Editing a nanobody against a Vibrionaceae helix-turn-helix protein

The target was a helix-turn-helix protein from Vibrionaceae, or possibly one domain of it: MDYGKRLKAIRLEEGLSQSEFSQLTDIPTGTIQNYEQGKRTLNEENLSKITSNSRIFKYTLWLVTGKTAYESGQICPAYSTQEKCGLDVPQDAKRA

The binder was a nanobody that began as: QVQLQESGGGLVQAGGSLRLSCAVSGITGKIVLMYWYRQAPGKQRELVAIITSRGRTNYADSAKGRFTISRDNTKNTVYLQMDNLKPEDTAVYYCNAATLSAEYWGQGTQVTVSS

The predicted pose of the binder on its target:
């Protein structure tokens, strides 16, 4: 599970800079940068801040488990965004 | 050893209520997400409800207004209050918990709603 790449995909899908994502989640910009570069491991406190944010909450299931549930409002970033961030896109996850 | 113990399932008349409970034991670290899936015969699994450690929730469209998820973080227990039950709610309901590093599932509890 690569939280840094997943966080970057969420941030890019929302059209946010690292500084804007920092302001949104109340996590320092440098910490966001280190997460996305794989230099720092996401901790439980910062995961709670990210998943409690109303704009970001819709990605929570995917961020933690890699799963989606569209009927329940739990989504993932577009597969093109995920690929730009170096995430593997499942072959059978093509557009339904 | 991590164990998820579901309870509260059973047979109920349409329009009735049930309260599912799931206690998680043996886990190290914080449970970030707790959630309920259900699966009826011949159908795909459906996320019914999800709750974060800080209490933010989502519901399946089919459950909104009828089901309420809650959790007691001191007991590592998640609940699903199911009201105004319909025959289409008949399914096995699976409790789930996720930490930063792992996802855990219960064995499921049967809910049967008769017309």
């Amino acid at each position: 599970m690569d939280y840094g790449k997943r966080l970057k995909a969420i941030r890019l899908e929302e059209g946010l800079s690292q500084s804007e994502f920092s302001q949104l989640t109340d996590i320092p910009t440098g910490t966001i940068q280190n997460y996305e570069q794989g230099k720092r491991t996401l901790n439980e406190e910062n995961l709670s801040k990210i998943t409690s944010n109303s704009r970001i909450f819709k990605y929570t299931l995917w961020l933690v488990t890699g799963k989606t549930a569209y009927e329940s409002g739990q989504i993932c970033p577009a597969y093109s965004t995920q690929e730009k961030c170096g995430l593997d896109v499942p072959q059978d996850a093509k557009r339904a | 050893q991590v164990q998820l113990q579901e309870s509260g399932g059973g047979l109920v008349q349409a329009g009735g209520s049930l309260r599912l409970s799931c206690a998680v034991s043996g886990i190290t670290g914080k449970i970030v997400l707790m959630y309920w899936y259900r699966q009826a015969p011949g159908k795909q699994r459906e996320l019914v409800a999800i709750i974060t450690s800080r209490g933010r929730t989502n519901y399946a469209d089919s459950a909104k207004g009828r089901f309420t998820i809650s959790r007691d973080n001191t007991k590592n227990t998640v609940y699903l209050q199911m009201d105004n039950l319909k025959p289409e709610d008949t399914a096995v309901y699976y409790c789930n918990a996720a930490t930063l590093s792992a996802e855990y599932w219960g064995q499921g509890t049967q809910v049967t709603v008769s017309s």

The site was mostly helical, taking in target Tyr3 and much of the stretch from target Leu42 to Gln74. All three binding loops of the nanobody (CDR1, CDR2 and CDR3) reached it, as did part of the framework. Residues are numbered sequentially along each chain, without an antibody scheme. Every structure and binding effect described here was computed, and none was measured.

Each step edited the best binder so far, called the template. Contact partners belong to the target and are labelled that way.

The first step changed Arg54 to Ser in CDR2, where the arginine lay against target Ser48, Lys49 and Ser52. Predicted affinity held about level, and the template stayed. The serine hydrogen-bonded to target Ser52, while binder Ser53 lost its bond to target Ser48, so gains and losses may have cancelled.

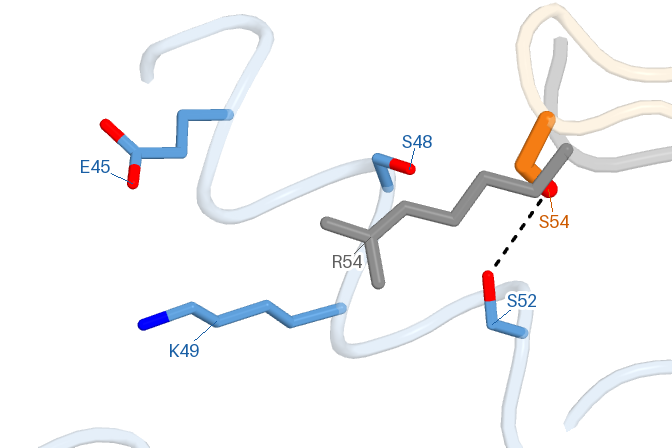
Arg54 to Ser, with the old side chain in gray, the new one in orange, and target Glu45, Ser48, Lys49 and Ser52 in blue. Here and below, any dashes link polar atoms that lie close in one sampled model; the discussion ignores those that don't recur across predictions.

Next came Leu33 to Phe in CDR1. The leucine touched target Thr60 and Val64. The predicted effect was strongly negative. The ring added target Leu61, but binder Ile50 lost that same partner, and binder Ala60 lost a backbone hydrogen bond to target Ser72. Fitting in the ring may have displaced other parts of the interface.

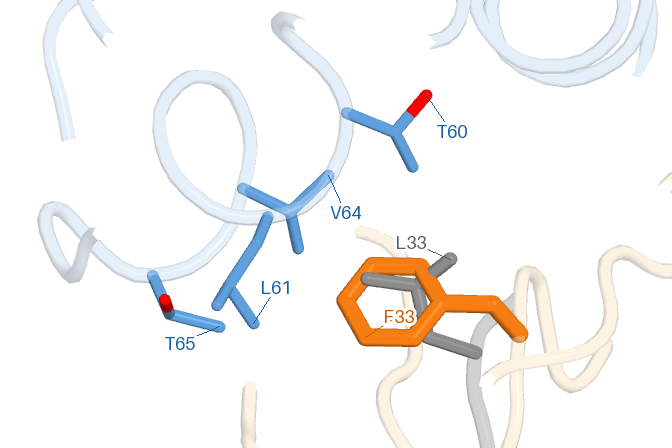
Leu33 to Phe beside target Thr60, Leu61, Val64 and Thr65.

Val32 to Ile altered the neighboring CDR1 residue, which rested on target Leu47. Predicted affinity rose, and this design became the template. Isoleucine kept that contact and reached target Thr51 too. Its extra carbon probably filled a little empty space while preserving valine's branching next to the backbone.

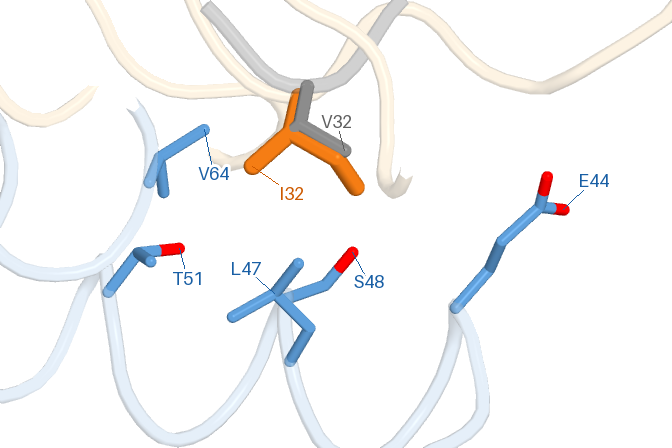
Val32 to Ile among target Glu44, Leu47, Ser48, Thr51 and Val64.

The following step combined Lys30 to Ile, Ile32 to Tyr, Arg56 to Leu and Ala102 to Gly. Lys30 had hydrogen-bonded to target Glu44 and Ser48, and Ile32 had touched target Leu47 and Thr51. Arg56 in CDR2 had spanned target Ser52, Ser54 and Phe57, whereas Ala102 in CDR3 had no steady partner. Predicted affinity fell sharply. Ile30 made neither hydrogen bond, Tyr32 missed target Thr51, and Leu56 kept target Ser52 and Phe57. Lost polar contacts and a bulky tyrosine were plausible causes, though neither was isolated.

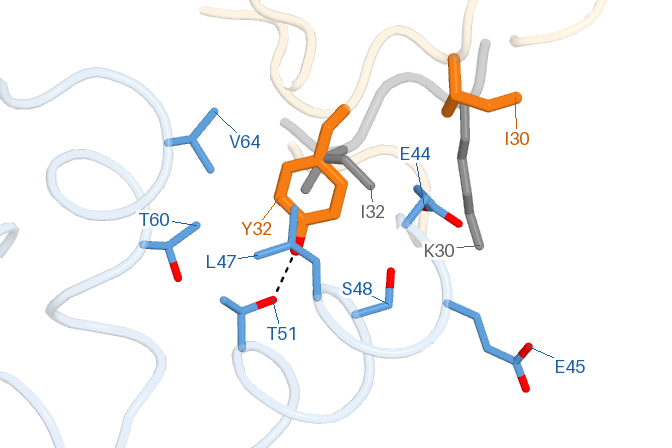
Ile32 to Tyr and Lys30 to Ile near target Glu44, Leu47, Ser48 and Thr51.

Leu33 to Met replaced a side chain that, in this template, met target Thr60, Leu61 and Val64. The result was a large fall in predicted affinity. Methionine retained the latter two partners but lost target Thr60. A flexible, unbranched chain may have filled this patch less snugly than leucine.

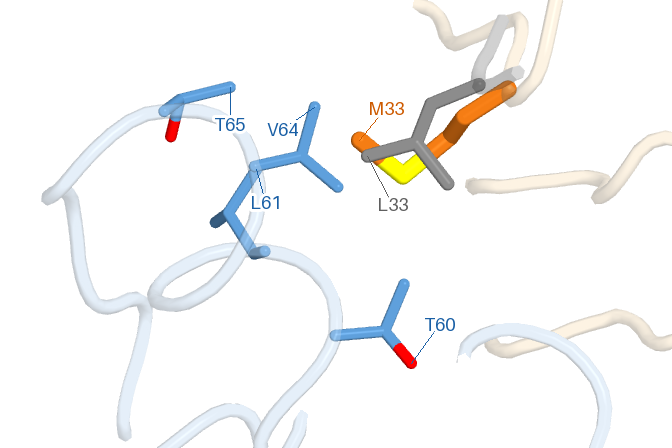
Leu33 to Met with target Thr60, Leu61, Val64 and Thr65.

Ile32 to Pro changed the residue covering target Leu47 and Thr51. Its predicted effect was severely negative, and no reliable bound arrangement emerged. Proline restricts the backbone and lacks an amide hydrogen, so it may have distorted CDR1.

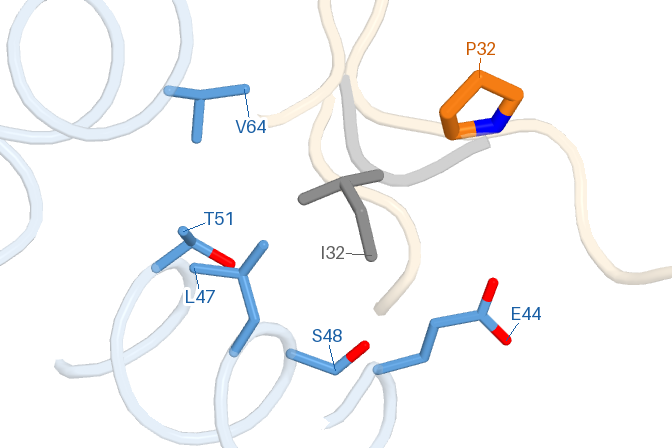
Ile32 to Pro, laid onto the template's pose, near target Leu47, Ser48 and Thr51.

Leu33 to Ala shortened the side chain facing target Thr60, Leu61 and Val64. Predicted affinity dropped steeply, and the binder could not be placed with confidence. A lone methyl group was probably too small to cover this largely nonpolar patch.

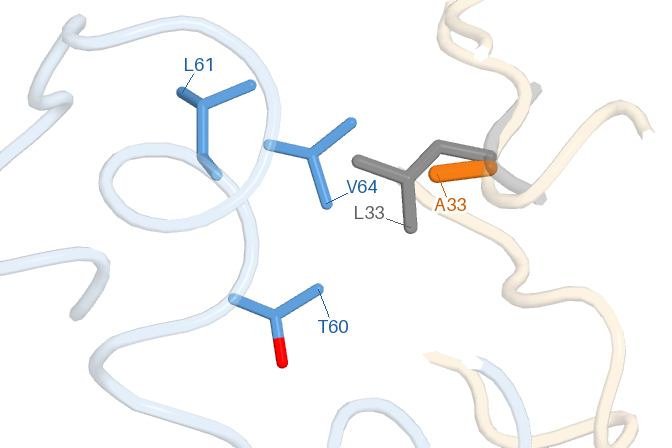
Leu33 to Ala, laid onto the template's pose, facing target Thr60, Leu61 and Val64.

Another step joined Lys30 to Tyr, Tyr35 to Thr, Ser53 to Asn and Arg54 to Ala. In the template, Lys30 bonded to target Glu44 and Ser48, Tyr35 touched target Leu61, and Ser53 bonded to target Ser48. Arg54 formed a salt bridge with target Glu45 and lay along target Lys49 and Ser52. Together the edits had a strongly negative predicted effect. Those hydrogen bonds and the salt bridge vanished, Thr35 found no steady partner, and binder Ile32 traded target Thr51 for target Val64. The cost may have been cumulative.

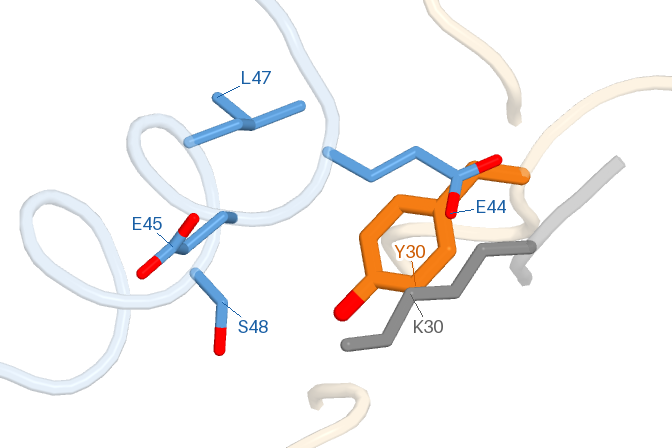
Lys30 to Tyr beside target Glu44, Glu45, Leu47 and Ser48.

Arg54 to Asn was then tried alone, replacing the arginine that met target Glu45, Lys49 and Ser52. Predicted affinity fell. Asparagine hydrogen-bonded to target Ser52, but the salt bridge went, as did hydrogen bonds from binder Thr52 and Ser53. These losses may have mattered, although serine had made a similar contact without penalty in the starting design, so the explanation was incomplete.

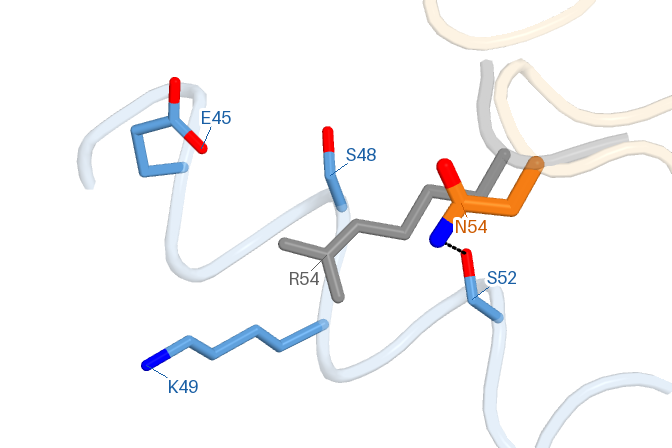
Arg54 to Asn near target Glu45, Ser48, Lys49 and Ser52.

Ile32 to Leu, Ile50 to Leu, Arg54 to Ile and Arg56 to Asn came together. Ile32 had covered target Leu47 and Thr51, and Ile50 in CDR2 had touched target Leu61. Arg54 had paired with target Glu45, and Arg56 had bonded to the backbone of target Ser52. Predicted affinity fell a long way. Leu32 exchanged target Thr51 for target Glu44, Leu50 moved to target Phe57 and Gln74, and both arginines' polar links disappeared. Leucine matches isoleucine in size but branches farther out, so shape may have contributed alongside the polar losses.

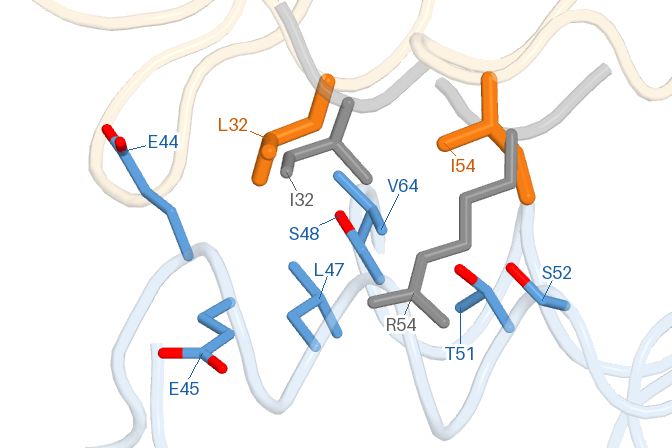
Ile32 to Leu and Arg54 to Ile with target Glu44, Glu45, Leu47, Thr51 and Ser52.

The next set was Gly29 to Thr, Ile32 to Val, Leu33 to Gly and Arg56 to Tyr. Gly29 in CDR1 had only grazed target Glu44. Ile32 and Leu33 together had covered target Leu47, Thr51, Thr60, Leu61 and Val64, and Arg56 had spanned target Ser52, Ser54 and Phe57. The predicted effect was heavily negative, with no trustworthy model of the complex. Removing the side chain at binder position 33 was a likely cause, since alanine there had done much the same alone.

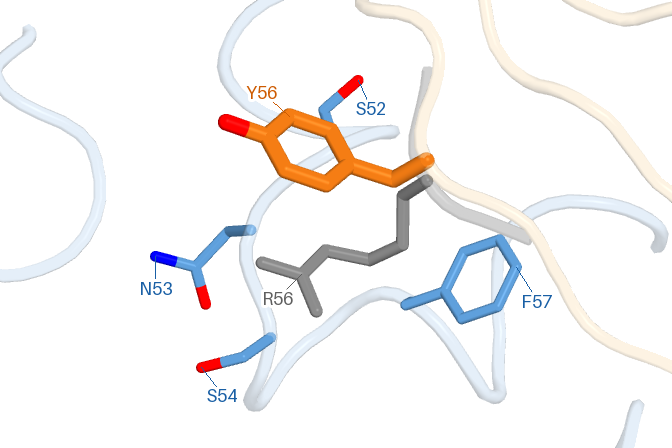
Arg56 to Tyr, laid onto the template's pose, beside target Ser52, Asn53, Ser54 and Phe57.

Gly29 to Pro edited the glycine that brushed target Glu44. Predicted affinity fell markedly. Proline made the same faint contact, so the contacts did not explain the result. Its ring may have prevented a backbone shape that the loop needed.

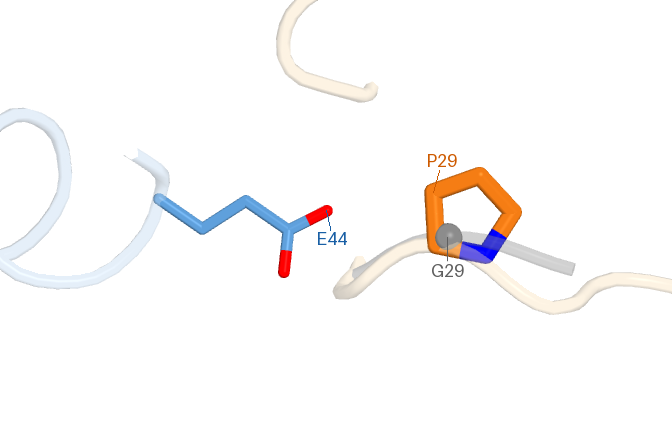
Gly29 to Pro next to target Glu44.

Ser53 to Leu replaced a CDR2 residue hydrogen-bonded to target Ser48. The predicted effect was roughly neutral, and the edit was not kept. Leucine rested against that same serine, while binder Arg54 gained a hydrogen bond to it and binder Lys30 lost one. Target Ser48 seemed able to change partners at little cost.

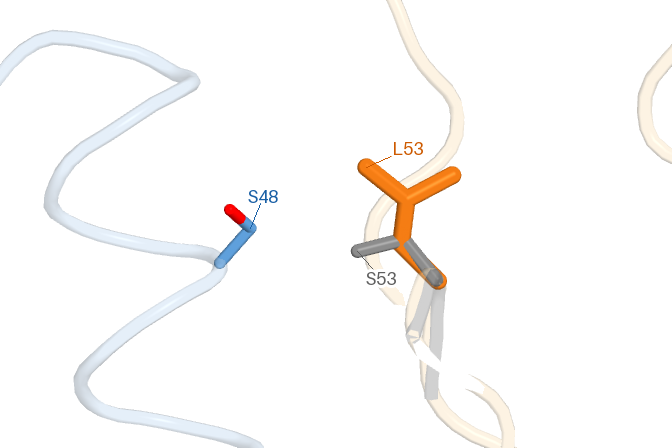
Ser53 to Leu next to target Ser48.

One step then made Ile32 to Gln, Ile50 to Phe, Thr52 to Leu and Tyr59 to Ser. Ile32 had met target Leu47 and Thr51, and Ile50 target Leu61. In CDR2, Thr52 had bonded to target Ser52 and touched target Phe57, while Tyr59 had skimmed target Ser72. The predicted effect was negative. Phe50 spread across target Phe57, Thr60, Leu61 and Gln74, and Leu52 reached target Thr60. However, Gln32 missed target Thr51, binder Leu33 lost target Thr60, and binder Tyr35 lost target Leu61. New bulk in CDR2 may have come at the expense of CDR1 packing.

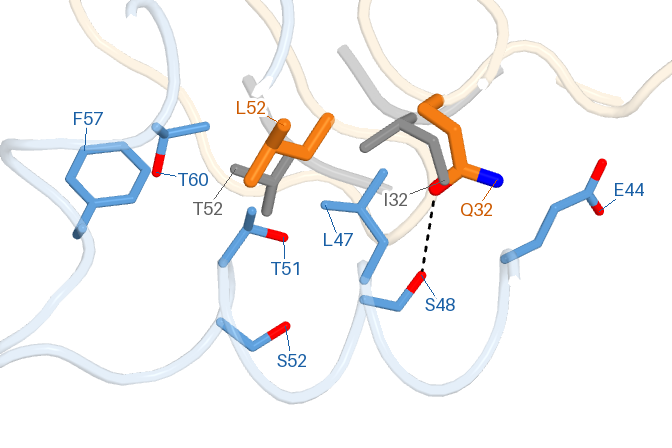
Ile32 to Gln and Thr52 to Leu among target Leu47, Thr51, Ser52, Phe57 and Thr60.

Gly29 to Ser, Thr52 to Gly, Arg54 to Ser and Arg56 to Leu followed. Gly29 had grazed target Glu44, Thr52 and Arg56 had each bonded to target Ser52 and touched target Phe57, and Arg54 had paired with target Glu45. Predicted affinity rose, and all four edits entered the template. Ser29 and Gly52 made only faint contacts, binder Ser54 touched target Ser52, and Leu56 lay across target Ser52, Ser54 and Phe57. Binder Lys30 and Ile32 gained packing against target Ser48, and binder Leu33 reached target Phe57. Smaller CDR2 side chains may have let CDR1 settle closer, outweighing the lost polar links, but no single edit could be credited.

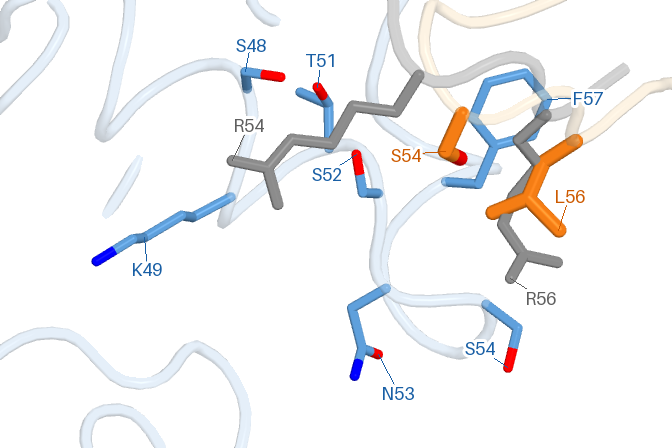
Arg56 to Leu and Arg54 to Ser near target Ser48, Lys49, Ser52, Ser54 and Phe57.

On this template came Leu33 to Trp, Ser54 to Phe, Tyr59 to Phe and Glu103 to Asp. Leu33 had met target Phe57, Thr60, Leu61 and Val64, binder Ser54 had touched target Ser52, and Tyr59 had brushed target Glu71 and Ser72. Glu103 in CDR3 had touched target Thr65 and formed a salt bridge with target Lys67. Predicted affinity fell greatly, and the binder's position became uncertain. Tryptophan may have been too large, in keeping with the earlier phenylalanine at that position, though the other edits could have contributed.

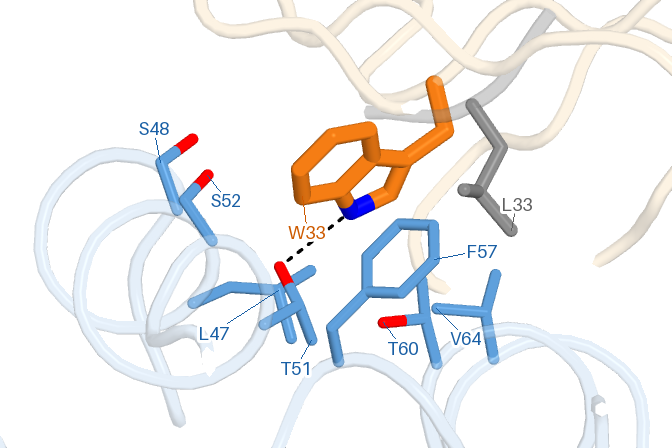
Leu33 to Trp among target Thr51, Phe57, Thr60 and Val64.

Tyr35 to Val replaced the CDR1 ring that leaned on target Leu61. There was little change in predicted affinity, so the template stayed. Valine had no steady partner, binder Leu33 lost target Phe57 and Val64, and binder Leu47 lost its backbone bond to target Ser72. The contacts did not explain why these losses were tolerated.

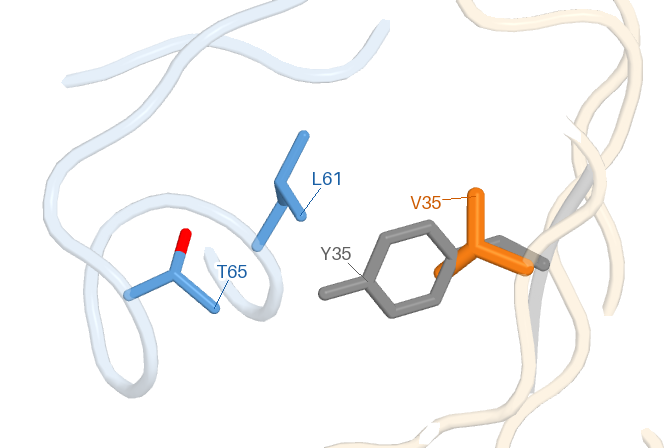
Tyr35 to Val beside target Leu61 and Thr65.

Ile32 to Leu was combined with Gly52 to Thr, Ser54 to Arg and Leu56 to Arg, which restored the starting CDR2. Ile32 had touched target Leu47, Ser48 and Thr51, and the three CDR2 residues had faced target Ser52, Ser54 and Phe57. The predicted effect was strongly negative. Thr52 and Arg56 regained hydrogen bonds to target Ser52, but Leu32 missed target Thr51 and binder Leu33 lost target Phe57. The restored bonds apparently did not compensate for poorer packing, whether that arose from the leucine, the bulkier CDR2 or both.

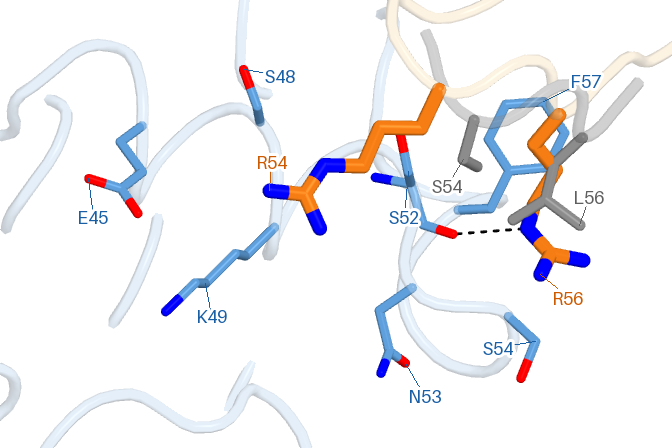
Leu56 to Arg and Ser54 to Arg near target Glu45, Lys49, Ser52, Ser54 and Phe57.

The best design overall carried Gly29 to Ser, Val32 to Ile, Thr52 to Gly, Arg54 to Ser and Arg56 to Leu. Its predicted affinity was far above that of the start, and its interface was modelled with confidence.

Its sequence was: QVQLQESGGGLVQAGGSLRLSCAVSGITSKIILMYWYRQAPGKQRELVAIIGSSGLTNYADSAKGRFTISRDNTKNTVYLQMDNLKPEDTAVYYCNAATLSAEYWGQGTQVTVSS

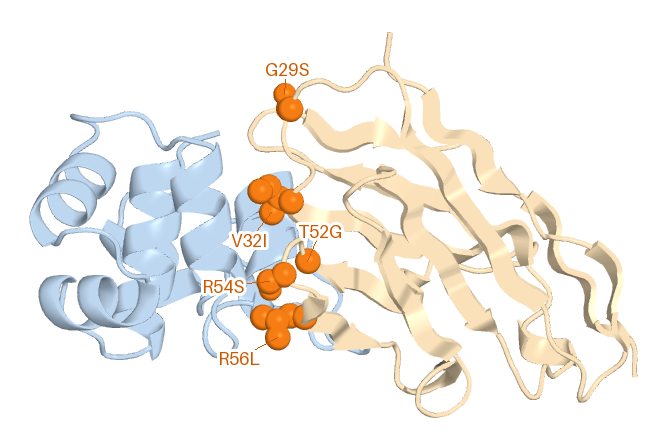
The whole final complex, with the target in pale blue, the binder in pale orange and the side chains that differ from the start as orange spheres.

Against this target, the predictions favored a closely fitted, branched hydrophobic pair in CDR1: Ile32 against target Leu47 and Thr51, and Leu33 against target Phe57, Thr60, Leu61 and Val64. In CDR2 they favored, as a group, small residues at binder positions 52 and 54 and a leucine at 56 lying on target Phe57. Binder positions 35 and 53 each tolerated a quite different side chain.

Around this core, the best design kept backbone hydrogen bonds from binder Lys30 to target Glu44, binder Leu47 to target Ser72, binder Asp61 to target Glu71 and binder Leu100 to target Tyr3. Binder Asn58 bonded to target Gln74, and binder Glu103 paired with target Lys67. None of these positions was edited alone, so their individual worth remained open.

The predictions argued against proline at binder positions 29 and 32, and against making position 33 smaller, aromatic or more flexible. Leucine, tyrosine and glutamine at 32 also fared poorly, though only tried alongside other edits. Overall, the predictions favored a snug fit of CDR1 over extra bulk or extra hydrogen bonds in CDR2.